# Fitting a Minibinder to a Helical Surface of SETD9

A protein surface that mixes aromatic, aliphatic and charged side chains poses a chemical problem: a binder must cover the nonpolar groups without crowding them or cutting polar groups off from water. The target here was such a surface on human SET domain-containing protein 9 (SETD9). All structures and binding outcomes below were computed rather than measured.

Target sequence: MPGRLLRGLWQRWRRYKYRFVPWIALNLSHNPRTLRYVPEESKDKVISDEDVLGTLLKVFQALFLNDFNKQSEILSMLPESVKSKYQDLLAVEHQGVKLLENRHQQQSTFKPEEILYKTLGFSVAQATSSLISAGKGVFVTKGLVPKGAVVSMYPGTVYQKYEPIFFQSIGNPFIFRCLDGVLIDGNDKGISKVVYRSCNGRDRLGPLKMSDSTWLTSEIHNPLAVGQYVNNCSNDRAANVCYQEFDVPAVFPIELKQYLPNIAYSYDKQSPLRCVVLVALRDINQGEELFSNYYTIVS

Starting binder, 85 residues: KVRITIEGSMVDLKAETKIRQITDRAMQIAESLGGEVLIEIRFSGKTFTVKITVEGLSEEDAERFAEQIRKIAEQLGVKVEVTIE

Modelled complex:
């Protein structure tokens, strides 16, 4: 009788130790571990998945075309169905007269944040937070963010709900828990950084990256990938963005995956890649800091 | 190329902390020497395995790095396997 009860508790503990609770229980005495999570009502999406996808494709396409010289070499390695989308631009690249005019225009290649502004009508960047002792925050640097806009993405390594997140969780305030228990480690330092780079290298197809690693650097190629620095709301600072979960569809263009700031920890590609976007709850003016509503579990 | 392999138990929190310390030190030392660091953490049953690969070190730096890691592991009482290829 006692052995059956102990086995039942042990089995439940084993199933949960990598999802919500087990790493908290294991770390009670020595190393703080934190976990961000969102309220249950965050299931109610502000915009459709189609609107999220459309926004990401629009931005990523603009980023891709802004650096087309580098991309044309990558395109040569891809299926004809992909290359056919860019045939006119590839033809211009091979013609001397038009290449001279395009080279002149390419000397004015825009920075990623300028492409974001030209594409969405606003731009965001990280900077020192307006909150004392909060470190970095995320600001609208140019333009107006309309209600319902995708304004940022939460970067990081994605762990399925049954996968362990172990050393990465020690002293790490950037672990985000999705509603279904998927975890995203948005820490751009230490072991988290190295893990992301290792996964990115694992999944690379020659020169084509299957995720963006530049969010780990000082020169970010996807200007949306700053969401881990969006600070929590308070009584004095109401939330102006919310989190919205998005699974990358199988039809997502392979040449644009290089701008996704997320990569699956597991090599097994059975599940869709989870991304998290931040969506504006109201119009957000130039110069405003972004604030979201999340809770923290501390172990 | 230097490879470090460390095994541990997922339920032994003291071993976990020591293995994390070695992992952090290995990454710090390798980066200071200009090495490129790759890491994989795998789980099997009650155990986990940390594999650290450091590329781009000279033979002298690789030997020095490996000796430093073995010394740190000995000081912490953690068993590691360090190979140079």
């Amino acid at each position: 009788m006692p052995g059956r009860l102990l086995r039942g508790l042990w089995q439940r503990w084993r199933r949960y130790k990598y999802r919500f609770v087990p790493w908290i229980a294991l770390n009670l005495s020595h190393n703080p571990r934190t976990l961000r999570y969102v309220p249950e009502e965050s299931k109610d999406k502000v915009i459709s998945d189609e609107d999220v996808l459309g926004t990401l494709l629009k931005v990523f396409q603009a980023l891709f075309l802004n650096d087309f010289n580098k991309q044309s070499e990558i395109l040569s390695m891809l299926p004809e169905s992909v290359k056919s989308k860019y045939q006119d631009l590839l033809a211009v690249e091979h013609q001397g007269v038009k290449l001279l005019e395009n080279r002149h225009q390419q000397q004015s290649t825009f920075k990623p944040e300028e492409i974001l502004y030209k594409t969405l009508g606003f731009s965001v960047a990280q900077a020192t937070s307006s909150l004392i002792s909060a470190g970095k925050g995320v600001f609208v640097t140019k333009g107006l963010v309309p209600k319902g806009a995708v304004v940022s993405m939460y970067p990081g390594t994605v762990y399925q709900k049954y996968e362990p997140i172990f050393f990465q969780s020690i002293g790490n305030p950037f672990i985000f828990r999705c509603l279904d228990g998927v975890l995203i480690d948005g820490n751009d330092k230490g072991i988290s950084k190295v893990v992301y780079r290792s996964c990115n290298g694992r999944d690379r197809l020659g020169p084509l990256k299957m995720s963006d690693s530049t969010w780990l650097t000082s020169e970010i190629h996807n200007p949306l990938a700053v969401g881990q620095y969006v600070n929590n709301c308070s009584n004095d600072r109401a939330a102006n963005v919310c989190y919205q979960e998005f699974d990358v569809p199988a039809v997502f263009p392979i040449e644009l995956k290089q701008y996704l700031p997320n990569i699956a920890y597991s090599y097994d590609k059975q599940s869709p890649l989870r991304c998290v976007v931040l969506v504006a709850l109201r119009d957000i003016n130039q110069g405003e800091e972004l604030f979201s509503n999340y809770y923290t579990i501390v172990s | 190329k230097v490879r470090i392999t460390i095994e541990g138990s997922m339920v032994d929190l003291k071993a976990e902390t020591k293995i994390r310390q070695i992992t952090d030190r290995a990454m710090q030392i390798a980066e200071s020497l200009g090495g490129e660091v790759l890491i994989e953490i795998r789980f099997s049953g009650k155990t986990f395995t940390v594999k650290i690969t450091v590329e781009g070190l000279s033979e002298e730096d690789a030997e020095r790095f490996a000796e430093q890691i073995r010394k740190i592991a000995e000081q912490l009482g953690v068993k590691v396997e360090v190979t140079i290829e």

The binder faced the target mainly through helix 1 and strands 2 and 3. Each round altered the current lead, meaning the best design so far, and was judged against it. All substitutions were in the binder.

## Round 1: M27→W

M27→W was predicted to reduce affinity sharply compared with the starting design. In helix 1, M27 had rested against target I191 and V194, whereas the tryptophan variant could not be placed reliably on the target. The rigid indole was probably too large for this space, and methionine was retained.

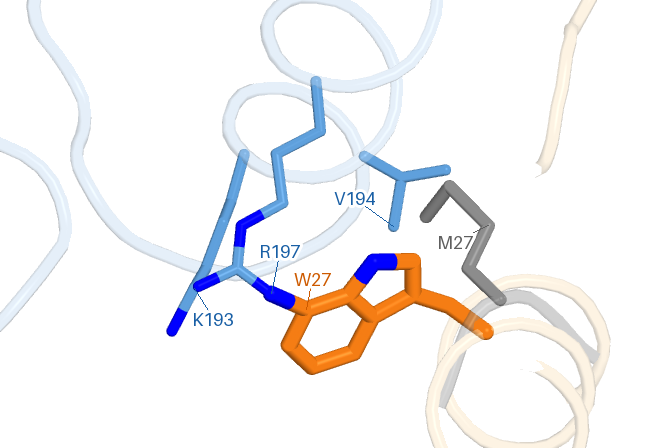
M27→W near target K193, V194 and R197, with the old binder overlaid on the new pose, the old side chain gray, the new one orange and target residues blue. Each close-up shows one of several predicted models, with close polar atoms joined by dashes; the text goes by what most predictions agree on, which may be fewer bonds.

## Round 2: F43→L

Applied to strand 2, F43→L was predicted to be detrimental to binding. Leucine still met target P164 and F166, but binder E16, M27 and I39 lost contact with target F166, I191 and V195, respectively. New contacts from binder M10, V11 and L13 did not compensate. An aromatic ring may seat this strand better, and F43 stayed.

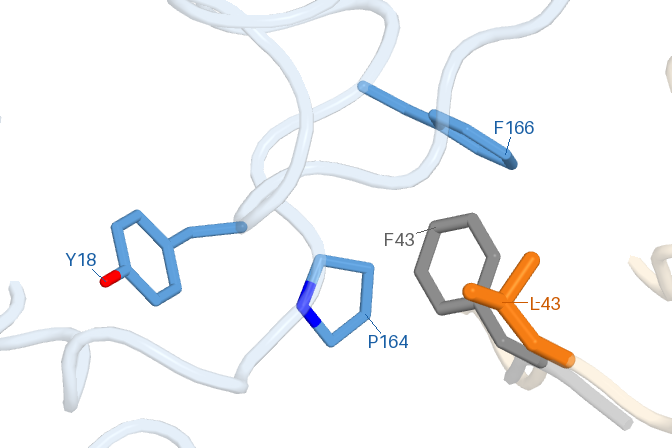
F43→L beside target Y18, P164 and F166.

## Round 3: M27→I

Variant M27→I behaved in the model as an improved binder and became the current lead. Both side chains touched target I191 and V194, so the contacts alone did not explain the gain. Isoleucine, branched at its β-carbon and less flexible than methionine, may have fitted the same patch at a lower entropic cost.

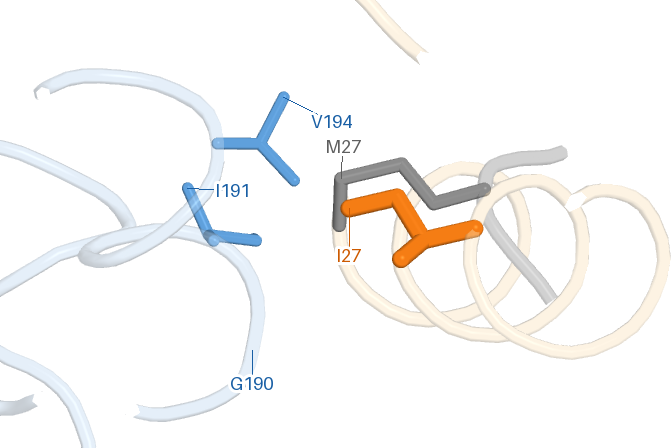
M27→I beside target G190, I191 and V194.

## Round 4: V37→D

V37→D was predicted to leave the binder about as potent as the current lead. On strand 2, aspartate kept valine's contact with target V194 and added a salt bridge and a backbone hydrogen bond to target R197. Contacts shifted elsewhere, including the loss of binder F48 against target F167. The cost of desolvating a carboxylate may have offset the new pairing, and V37 was kept.

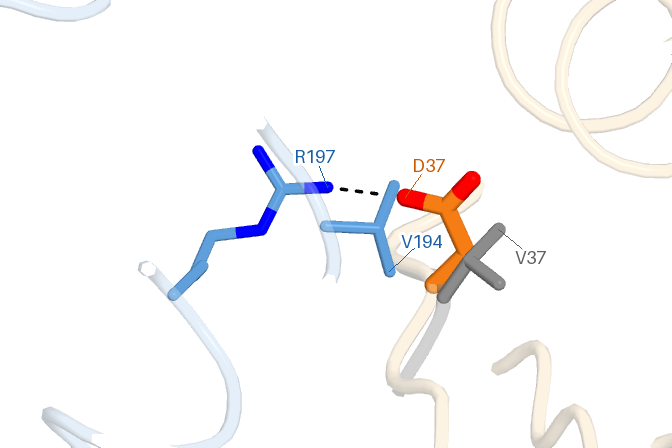
V37→D with target V194 and R197.

## Round 5: I41→N

The computed outcome of I41→N was a severely destabilized complex. I41, on strand 2, had made a backbone hydrogen bond to target Y265, but with asparagine no dependable binding arrangement emerged. Since asparagine offers the same backbone groups, the nonpolar side chain probably helped to position the strand. The substitution was discarded.

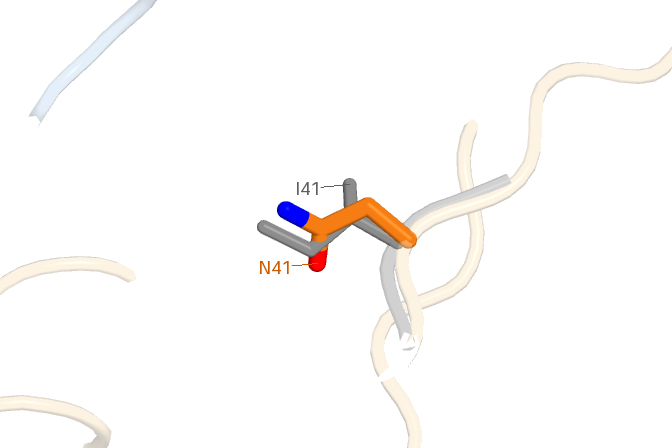
I41→N with the old binder overlaid on the new pose and no target residue close enough to draw.

## Round 6: T23→W

Introduced into helix 1, T23→W was a major predicted setback for binding. Threonine had lain against target I191, while the variant's position on the target became uncertain. Tryptophan likely exceeded the room available, and the current lead stood.

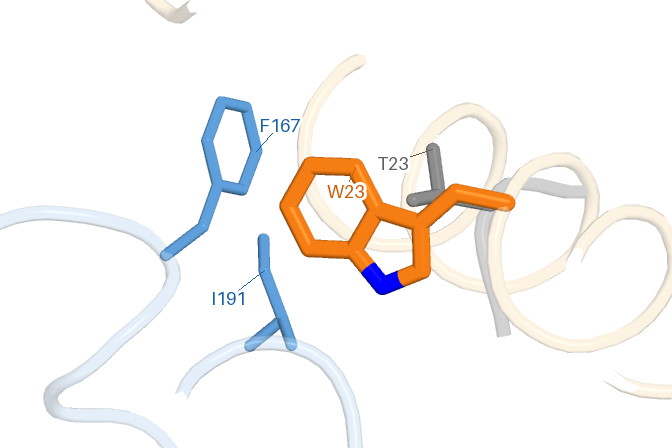
T23→W with target F167 and I191.

## Round 7: T23→I

Compared with the current lead, T23→I was predicted to enhance affinity greatly, and it was carried forward. Isoleucine kept the contact with target I191 and also reached target F167, while binder R20 gained a hydrogen bond to the backbone of target I170. Exchanging a hydroxyl for an ethyl group apparently bridged two hydrophobic residues without the bulk of tryptophan.

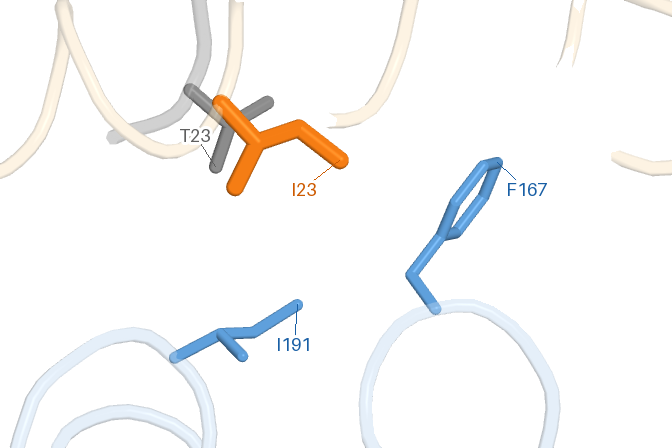
T23→I with target F167 and I191.

## Round 8: I41→V and F43→H

Applied together to strand 2, I41→V and F43→H were predicted to be highly detrimental to binding. Valine kept the backbone hydrogen bond to target Y265 and touched target F167. Histidine stayed against target P164 but lost target F166, as did binder E16 and F48. Poorer coverage of that ring was a plausible cause, although neither substitution could be blamed alone. Both were dropped.

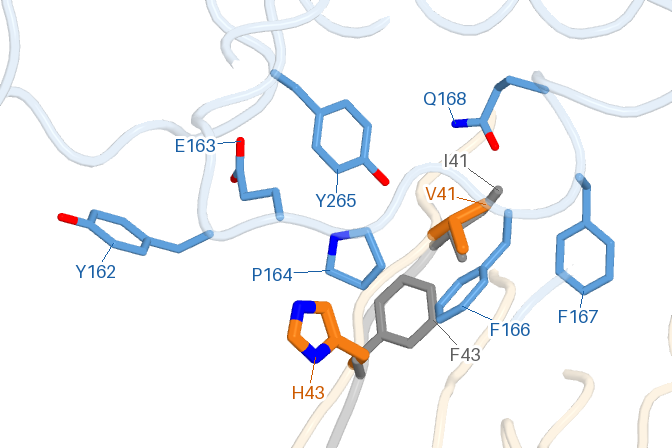
I41→V and F43→H among target Y162, E163, P164, F166, F167, Q168 and Y265.

## Round 9: V37→N

Variant V37→N behaved as a compromised binder in the prediction and was set aside. Like valine, asparagine touched target V194, but it lacked the bonds that aspartate had made to target R197. A polar group here seemed to carry a cost unless it found a partner.

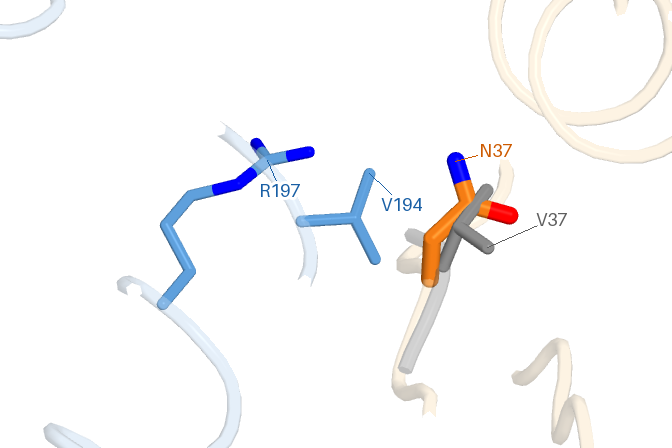
V37→N with target V194 and R197.

## Round 10: G45→E

G45→E was expected to leave binding potency roughly equal to that of the current lead. The loop glycine had no persistent partner, whereas glutamate formed a salt bridge with target R7. Binder M10 and V11 gained contacts, and binder F48 lost target F166. A salt bridge competing with water often yields little, which may explain the result. G45 remained.

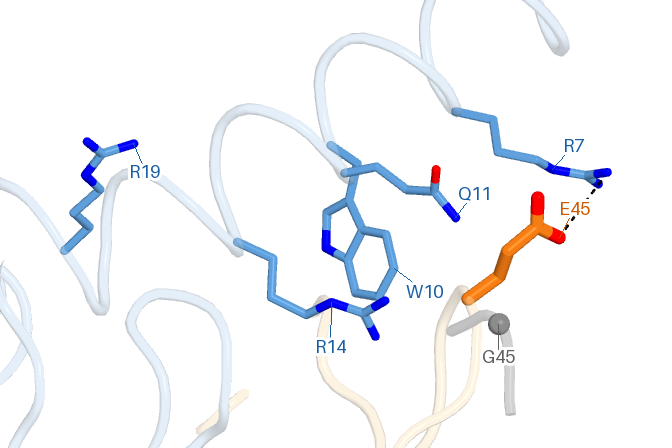
G45→E near target R7, W10, Q11, R14 and R19.

## Round 11: E16→M and F43→Y

The modelled outcome of E16→M with F43→Y was a more stable complex, and both entered the current lead. In helix 1, methionine kept glutamate's contacts with target F166 and F167, but gave up a hydrogen bond to target N31, a salt bridge with target R33 and contact with target I170. On strand 2, tyrosine preserved the packing against target P164 and F166. Methionine may have suited its aromatic neighbours better, or tyrosine may have improved the fit; their contributions could not be separated.

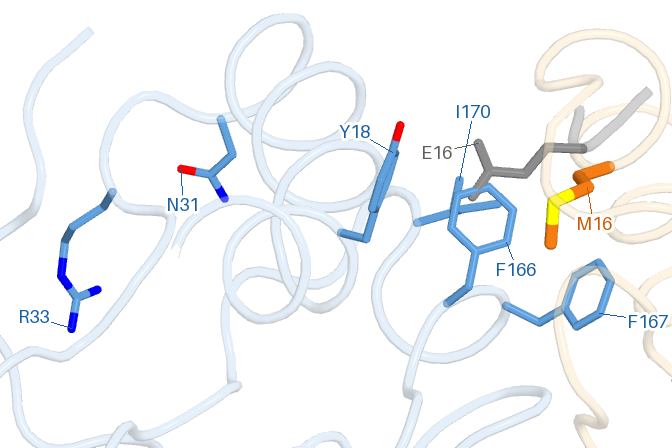
E16→M among target Y18, N31, R33, F166, F167 and I170.

## Round 12: E40→V

Introduced into strand 2, E40→V was an essentially neutral change for predicted binding. Glutamate had only grazed target Y265, and valine made no lasting target contact, suggesting a peripheral position. Binder Y43 gained a hydrogen bond to the backbone of target F167 without evident benefit. E40 was retained.

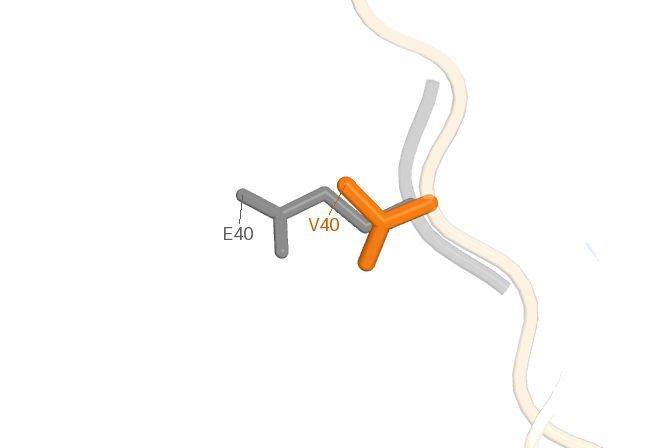
E40→V, with no target residue close enough to draw.

## Round 13: I27→L

I27→L was predicted to reduce affinity relative to the current lead and was not kept. Leucine touched target I191 and V194 as isoleucine had, but binder R20 no longer lay against target I170, and binder E31 lost its salt bridge with target R197. Moving the side-chain branch outward may have changed how helix 1 sat.

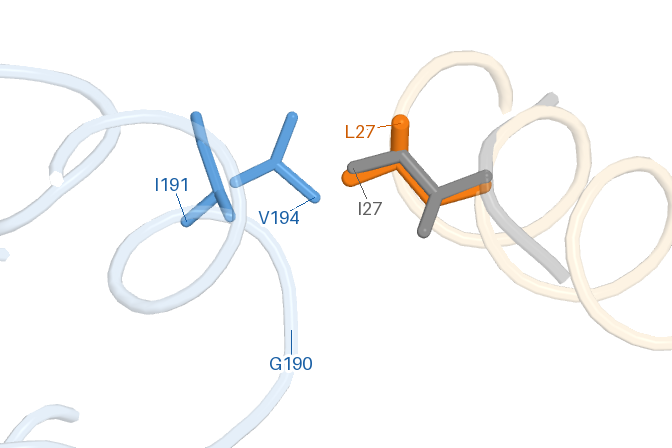
I27→L beside target G190, I191 and V194.

## Round 14: T17→F

Applied to helix 1, T17→F was predicted to be slightly beneficial for binding and was adopted. Threonine had merely brushed target L26, whereas phenylalanine lay against target F166 and I170. The added nonpolar coverage probably helped, perhaps tempered by the loss of a salt bridge between binder E31 and target K193.

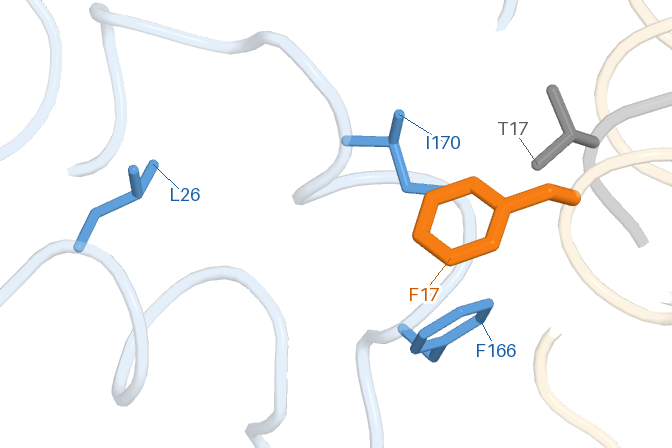
T17→F with target L26, F166 and I170.

## The resulting design and the target's preferences

The best design carried E16→M, T17→F, T23→I, M27→I and F43→Y. It was predicted to bind far better than the starting design, through a confidently modelled interface.

Final sequence: KVRITIEGSMVDLKAMFKIRQIIDRAIQIAESLGGEVLIEIRYSGKTFTVKITVEGLSEEDAERFAEQIRKIAEQLGVKVEVTIE

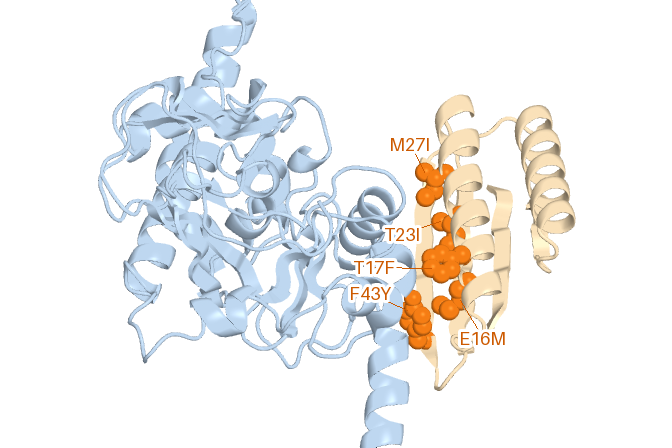
The final complex, with the target pale blue, the binder pale orange and side chains that differ from the start shown as orange spheres.

The predictions favored nonpolar coverage of two target patches. Around target F166, F167 and I170, the binder supplied L13, M16, F17, I19, I41, F48 and V50. Against target I191, V194 and V195, it placed the β-branched I27, V37 and I39, while binder I23 spanned both patches. Isoleucine was the best residue tried at binder positions 23 and 27, and a six-membered aromatic ring appeared preferable at position 43, beside target P164.

Polar contacts complemented this packing. Binder R20 and Y43 hydrogen-bonded to the target backbone, binder I39 and I41 made backbone hydrogen bonds to target S198 and Y265, and binder E31 paired with target R197.

In the binder, the predictions disfavored tryptophan at 23 or 27, leucine at 27 or 43, asparagine at 37 or 41, and V41 combined with H43. New salt bridges from positions 37 and 45 brought no clear predicted gain, so the calculations favored closely fitted hydrophobic side chains over additional charge.